Researcher: How does a small helical binder cover a greasy patch while satisfying the charged side chains around it? That is the problem on this 14-3-3 domain-containing protein from Zymoseptoria.

The target sequence is: MLHSNTTRKRALNKQETERALYLSLYELMNRASTVGDEETAFALASILAQDEHCPILYRAHAHMLLGLWLDAPESIEHAKEAITMLEEDYYDELEADGRLQDFDREQVALAKRILRMAEEKAAAVEKNVEADIGCAGPE

The starting minibinder is: MNLFIFDFKVSQAELIIEIEEILKEFREFKDELMEELEEFGKFDEEEDEEEQEFYKDAIREVERYIDILERLLELRKKKQ

The two are predicted to dock like this:
């Protein structure tokens, strides 16, 4: 009985600590991105995106940052993963709790905009490569 | 996009402080996990093996974050 209560109390403290640490990392990632510290933002986004214990929203935002910063095909893959997490995992969790709000719908729209930007950038690069091949003579 | 607006000059010193604070929290958490793992010194029971492995995995994950934060902090201090 006493041992069970002590173990449960430690488990609850550990979960609270983990949640606080992920929030701190998420906030640092966003702040680094905001001030243009690409190295810090990229390092944090890379590790958080792959961390299965990281809350879904923070992981999705990490993928969205990677979708903005990287080149195709990685940028497109990350943007698609963010959409999947938000539409299929995050929404189901919030809908079950009755907590889905306009903010959450806006996150999906943002992720889709990032995908569109990544696809447009990839298409522009392909067009430039074709032009370069076709212009192999002028120099 | 609102997510990626930045003001480069004002916030660099604040990032160093924030990294140092988060790093301290991760080190404290690691110490707590290691203390709890050490209490499994009576690990003769099979039911404790799963819990013991959980703490070992958590410590390994925390160490990854500590390593990254230490490297980021070191890079920022060199730029001072």
């Amino acid at each position: 009985m006493l041992h069970s209560n002590t173990t449960r109390k430690r488990a609850l403290n550990k979960q609270e600590t983990e949640r606080a640490l992920y929030l701190s990392l998420y906030e640092l990632m966003n702040r680094a991105s905001t001030v243009g510290d690409e190295e810090t933002a990229f390092a944090l986004a890379s590790i958080l995106a792959q961390d299965e214990h990281c809350p879904i929203l923070y992981r999705a935002h990490a993928h969205m940052l990677l979708g903005l910063w990287l080149d195709a095909p990685e940028s497109i893959e990350h943007a698609k993963e963010a959409i999947t997490m938000l539409e299929e995992d995050y929404y189901d969790e919030l809908e079950a709790d009755g907590r889905l709000q306009d903010f959450d719908r806006e996150q999906v729209a943002l992720a889709k905009r990032i995908l569109r930007m990544a696809e447009e950038k990839a298409a522009a690069v392909e067009k430039n490569v074709e032009a370069d091949i076709g212009c192999a003579g002028p120099e | 996009m609102n997510l990626f607006i930045f003001d480069f000059k004002v916030s660099q010193a604040e990032l160093i402080i924030e990294i140092e604070e988060i790093l301290k929290e991760f080190r404290e958490f690691k110490d707590e996990l290691m203390e709890e793992l050490e209490e499994f010194g009576k690990f003769d029971e099979e039911e404790d093996e799963e819990e013991q492995e959980f703490y070992k995995d958590a410590i390994r994950e925390v160490e990854r974050y500590i390593d990254i934060l230490e490297r980021l902090l070191e890079l920022r201090k060199k730029k001072q």

Modeller: The binder lays two helices across the target's L21, L25, L28 and I47, which are bordered by basic K14 and R31 and acidic E18, D37, E39 and D51. All structures here, and every verdict on whether binding rises, falls or holds, come from computation rather than measurement. Each variant is compared with the parent, the best design so far.

Researcher: What does I5Y do, early in the binder's first helix?

Modeller: Predicted affinity is essentially unchanged. Neither isoleucine nor tyrosine keeps a steady hold on the target, so the added ring has no evident partner.

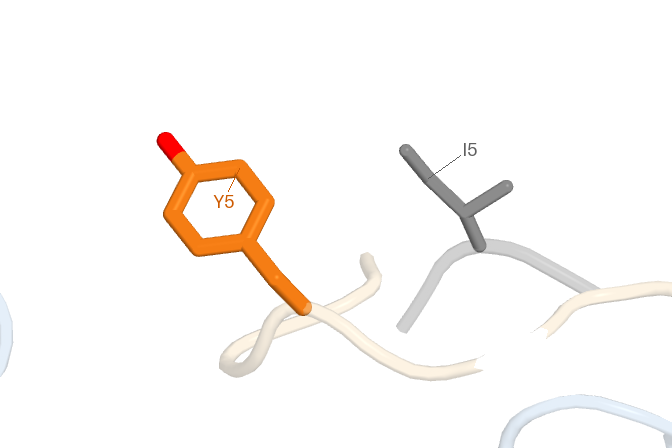
I5Y, with the old side chain gray and the new one orange; target residues, blue in the close-ups, are too distant to appear here. Throughout, dashed lines are the polar contacts of just the one model drawn; the text follows the consensus of the predictions, so the two can differ.

Researcher: And F29Y, further along that helix?

Modeller: Predicted affinity increases, and this variant becomes the parent. The phenylalanine lies against the target's K14, T17, E18 and L21. Tyrosine keeps that packing and adds a hydrogen bond to the target's E18. A ring tipped with a hydroxyl probably suits a surface that mixes carbon with charge.

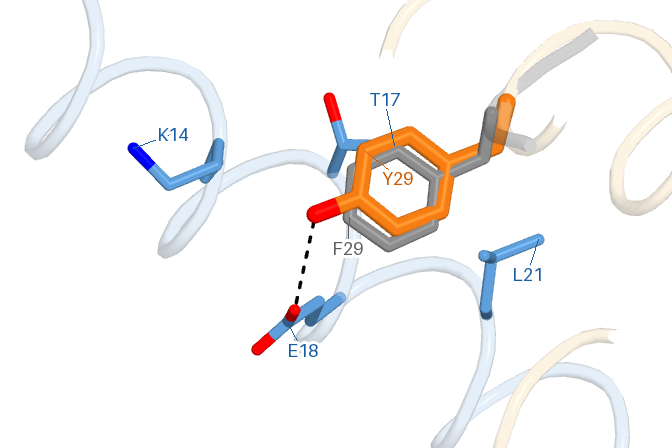
F29Y beside target residues K14, T17, E18 and L21.

Researcher: What about F4D with F26L, both in the first helix?

Modeller: The pair decreases predicted affinity. F4 only grazes the target's T34, and aspartate finds no lasting contact. F26 covers the target's L21 and L25, whereas leucine reaches only L21. Either edit could be responsible, and neither is kept.

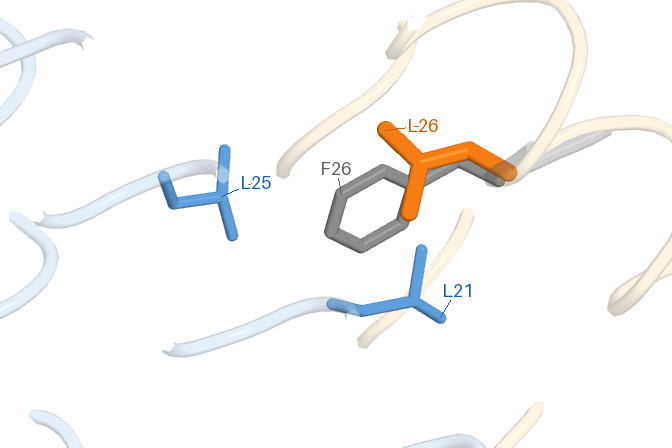
F26L with the target's L21 and L25.

Researcher: Does E47R, in the binder's connecting loop, matter?

Modeller: Predicted affinity stays about level. Neither side chain engages the target consistently, which may be why even a charge reversal is tolerated.

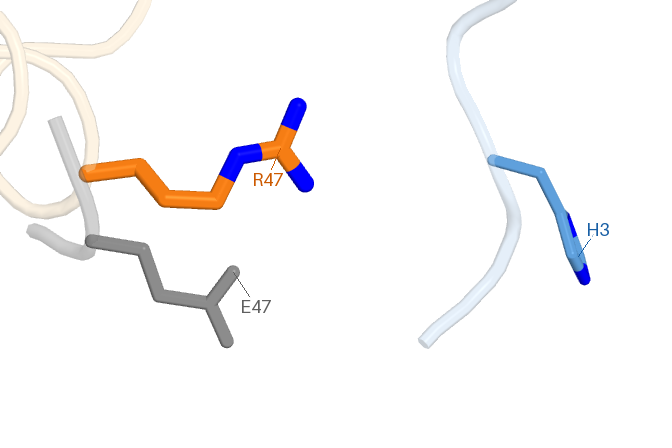
E47R and target residue H3.

Researcher: How does R76P fare, near the end of the second helix?

Modeller: There is a large decrease in predicted affinity. The arginine forms salt bridges with the target's D37 and E39 and a hydrogen bond with T40. Proline holds none of these, and the binder adopts a different pose. It also lacks the backbone NH that a helix needs, so distortion may compound the lost charge pairing.

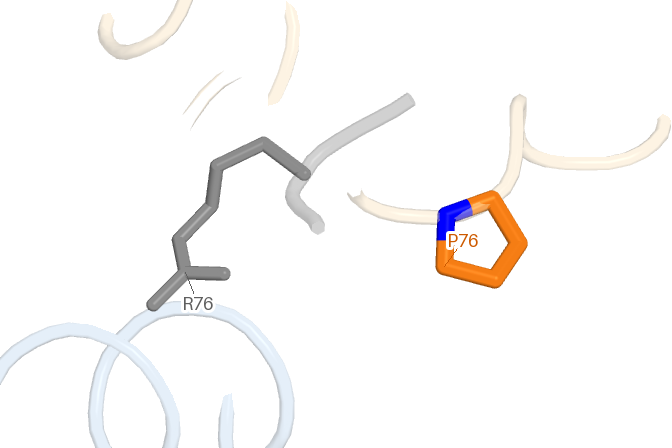
R76P, with no target residue near enough to draw.

Researcher: What happens with Y55W, in the same helix?

Modeller: It leaves predicted affinity much the same. Tryptophan rests on the target's K14 just as tyrosine does. Elsewhere, the binder's E36 gains a salt bridge to the target's R10, while Y29 loses touch with K14. The larger ring brings no clear benefit, so tyrosine stays.

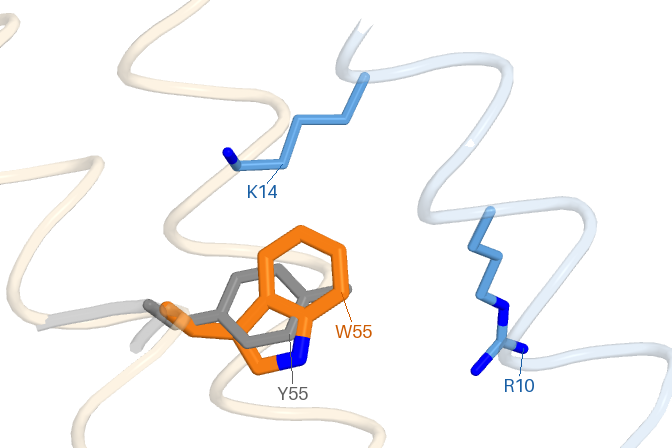
Y55W next to the target's R10 and K14.

Researcher: Suppose E18D and L69I come together, one on each binder helix?

Modeller: Predicted affinity decreases. The binder's E18 packs against the target's L28 and pairs with R31; the shorter aspartate keeps the salt bridge but no longer reaches L28. Meanwhile, L69 sits against the target's L25, which isoleucine hardly brushes. Both edits preserve chemical character yet loosen the packing, a plausible cause that cannot be assigned to either alone.

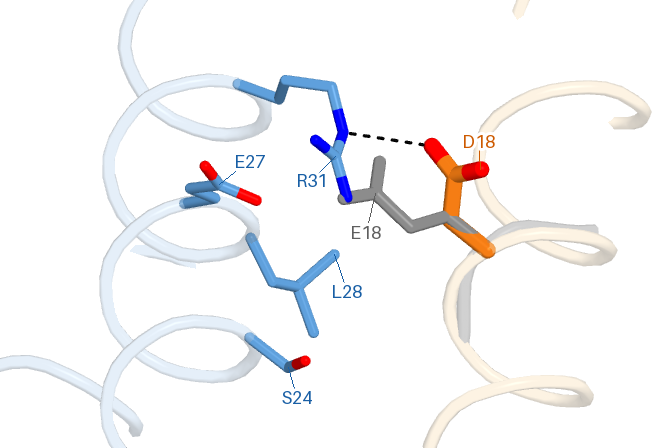
E18D among target residues S24, E27, L28 and R31.

Researcher: And Q12N in the first helix with L69H in the second?

Modeller: Predicted affinity decreases sharply, and no reliable bound arrangement emerges. In the parent, Q12 only skims the target's V35 and D37, while L69 meets L25. A polar histidine facing that leucine is the likelier trouble, but the edits are not separated and there are no dependable new contacts to inspect.

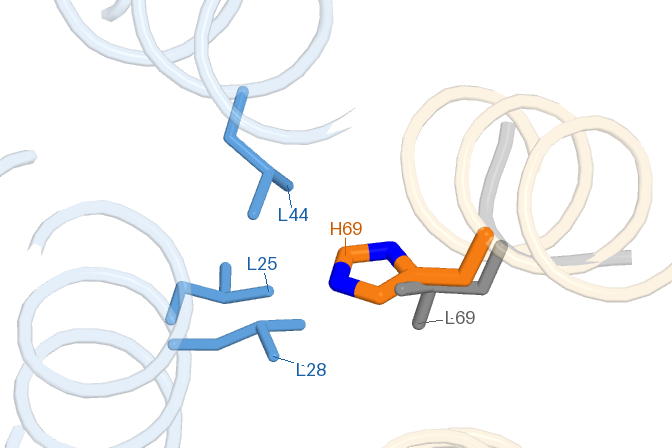
L69H laid onto the parent's pose, with the target's L25, L28 and L44.

Researcher: What of F6L with K79E, at opposite ends of the binder?

Modeller: No real change in predicted affinity follows. Position 6 has no stable target contact with either residue. K79 has only a glancing contact with the target's E39, and glutamate puts a like charge nearby. The interface edge may be wet enough to screen that repulsion.

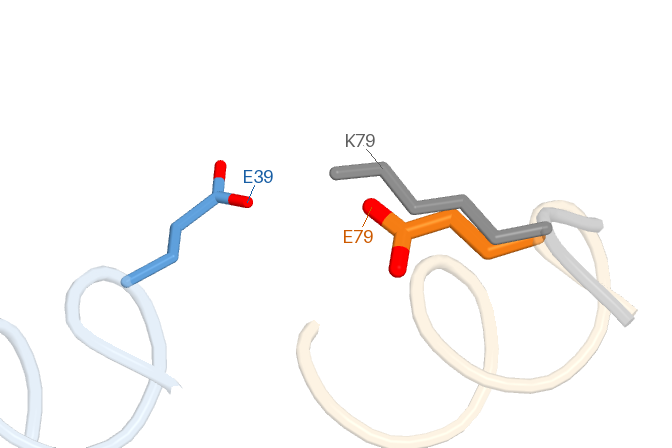
K79E and the target's E39.

Researcher: How about E18K with F26L in the binder's first helix?

Modeller: Together they decrease predicted affinity. Lysine still lies on the target's L28, but its positive charge now sits near R31, replacing a salt bridge with likely repulsion. L26 again touches L21 without L25, although the binder's I22 now reaches L25. The charge reversal is a reasonable suspect, though it is not isolated.

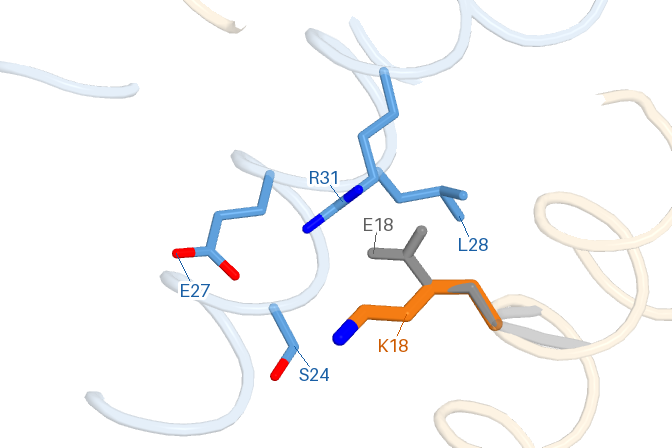
E18K with target residues S24, E27, L28 and R31.

Researcher: What does E50Q do in the second helix?

Modeller: Predicted affinity holds roughly steady. Neither the acid nor the amide has a regular partner on the target. The binder's F8 picks up contact with the target's R31, with no evident benefit.

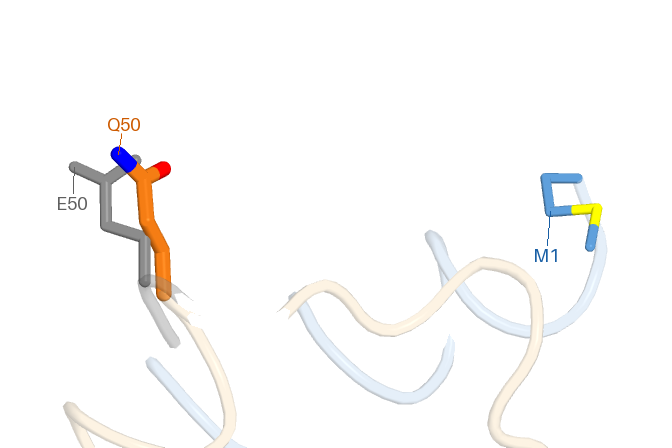
E50Q and target residue M1.

Researcher: And E18I with K79I, one on each binder helix?

Modeller: A decrease in predicted affinity results. Isoleucine at 18 cannot form the salt bridge and scarcely meets the target's L28 or R31. At 79, it gives up only a faint contact with the target's E39. Since position 79 tolerates glutamate in an earlier variant, position 18 is the likelier cause. Glutamate there seems to supply both reach and the matching charge.

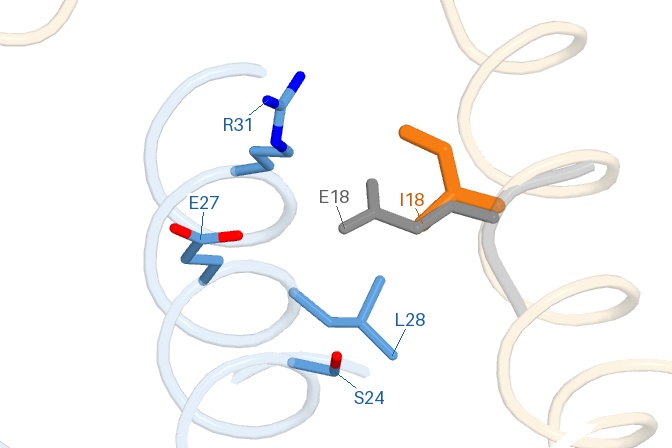
E18I beside the target's S24, E27, L28 and R31.

Researcher: What comes of F26L together with E61R in the second helix?

Modeller: This combination increases predicted affinity, and both edits pass into the new parent. E61 hydrogen-bonds to the target's Y22 but sits close to the like-charged D51. Arginine removes that mismatch, keeps the bond to Y22, forms a salt bridge with the target's E18, and both packs against and hydrogen-bonds to H53. L26 touches only the target's L21, with the binder's I22 covering L25, and the binder's E32 gains a salt bridge to the target's K14. A positive charge between acidic neighbours plausibly explains the gain, but neither edit appears alone, so the credit belongs to the pair.

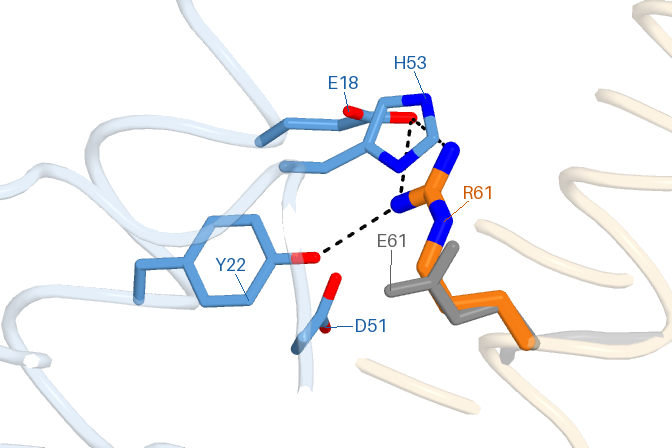
E61R among target residues E18, Y22, D51 and H53.

Researcher: From that parent, what about F8Y with E25A in the first helix?

Modeller: Predicted affinity is about the same. F8 just brushes the target's V35, while tyrosine settles against R31. Both glutamate and alanine at 25 are marginal to the target's L21. These positions appear peripheral, and the parent stands.

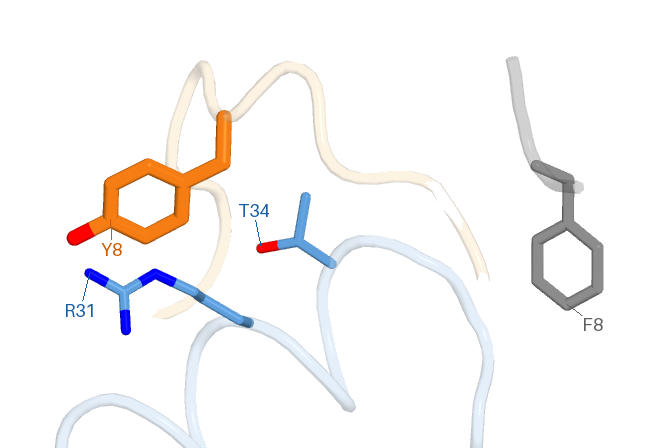
F8Y with the target's R31 and T34.

Researcher: And F8Y combined with R76K?

Modeller: Here predicted affinity barely moves. Y8 has no persistent contact this time, suggesting that its hold on the target's R31 is incidental. Lysine at 76 retains the salt bridge to the target's D37 and the hydrogen bond to T40, but lets go of E39.

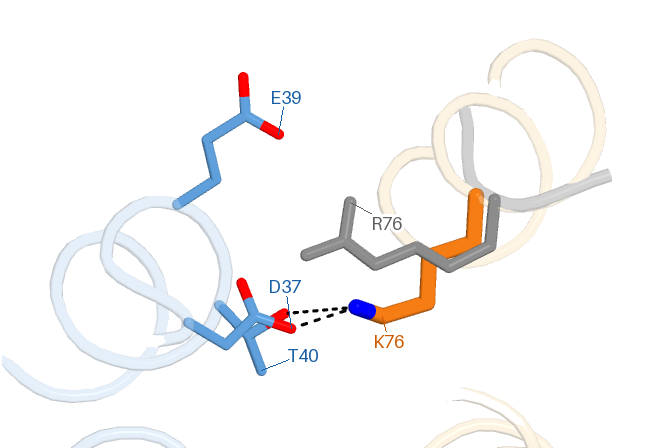
R76K, from the paired variant, with target residues D37, E39 and T40.

Researcher: What does R76K do by itself?

Modeller: It preserves predicted affinity, more or less. Lysine again holds the target's D37 and T40 without E39, so that extra salt bridge looks dispensable. Set against proline, this suggests that a long, positive, helix-compatible residue is enough. The parent keeps its arginine.

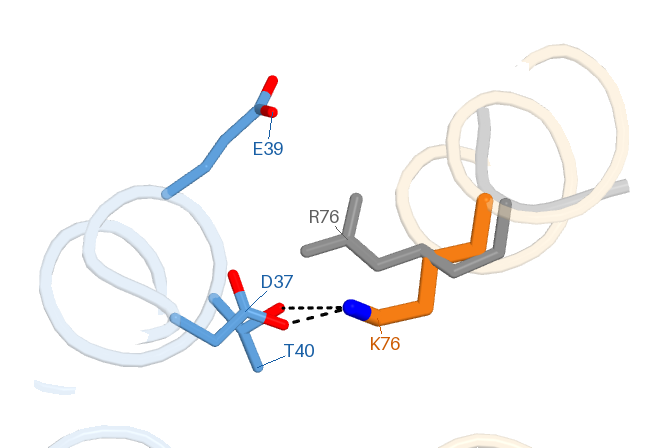
R76K alone, beside the target's D37, E39 and T40.

Researcher: What about Y29N with E36V in the first helix?

Modeller: Predicted affinity decreases by a wide margin. Asparagine still touches the target's T17 and L21, but loses the ring's packing on K14 and E18 and its hydrogen bond to E18. Valine trades E36's salt bridge with the target's K14 for packing against R10. The binder's E32 also releases K14. The grip around that lysine seems to unravel, though each edit's share is unknown.

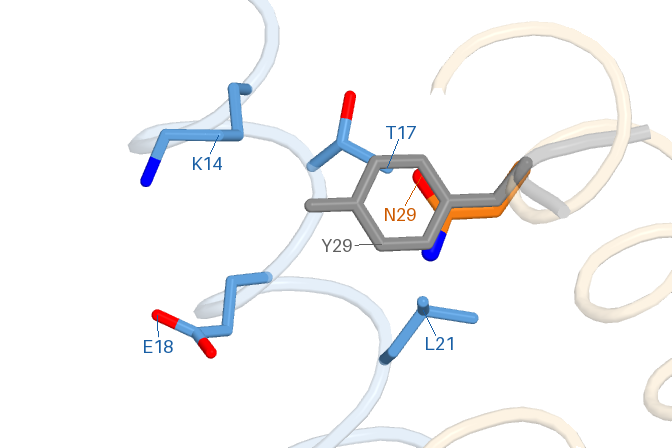
Y29N with target residues K14, T17, E18 and L21.

Researcher: Which design comes out best overall?

Modeller: The one carrying F26L, F29Y and E61R. Its predicted affinity is higher than the starting design's, and its interface is modelled with confidence.

Its sequence is: MNLFIFDFKVSQAELIIEIEEILKELREYKDELMEELEEFGKFDEEEDEEEQEFYKDAIRRVERYIDILERLLELRKKKQ

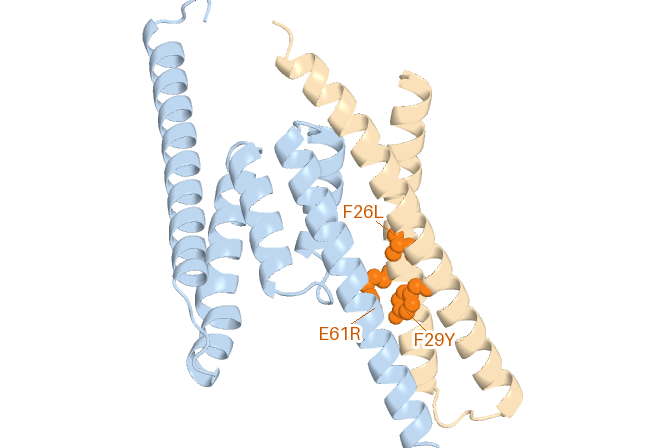
The final complex, with the target pale blue, the binder pale orange and side chains that differ from the start as orange spheres.

Researcher: So what does this target want from a binder?

Modeller: The predictions favor a hydrophobic centre with charges matched around it. The binder's L15, I19, I22, L26, Y65, I68 and L72 cover the target's nonpolar surface, including L21, L25, L28 and I47, although only position 26 among them is varied here. Leucine remains the preferred choice at 69.

Around that centre, they favor tyrosine at 29 and arginine at 61, both engaging the target's E18, with the arginine assessed only alongside L26. The binder's position 18 does best as glutamate facing the target's R31, and 76 as arginine or lysine facing D37 and T40. Acids at 32 and 36 pair with the target's K14.

Edits at binder positions 5, 6, 8, 25, 47, 50 and 55 make little predicted difference. The things to avoid are proline at 76 and, judging from paired edits, a polar residue at 69, loss of the ring at 29 along with the acid at 36, and a shorter, nonpolar or positive side chain at 18.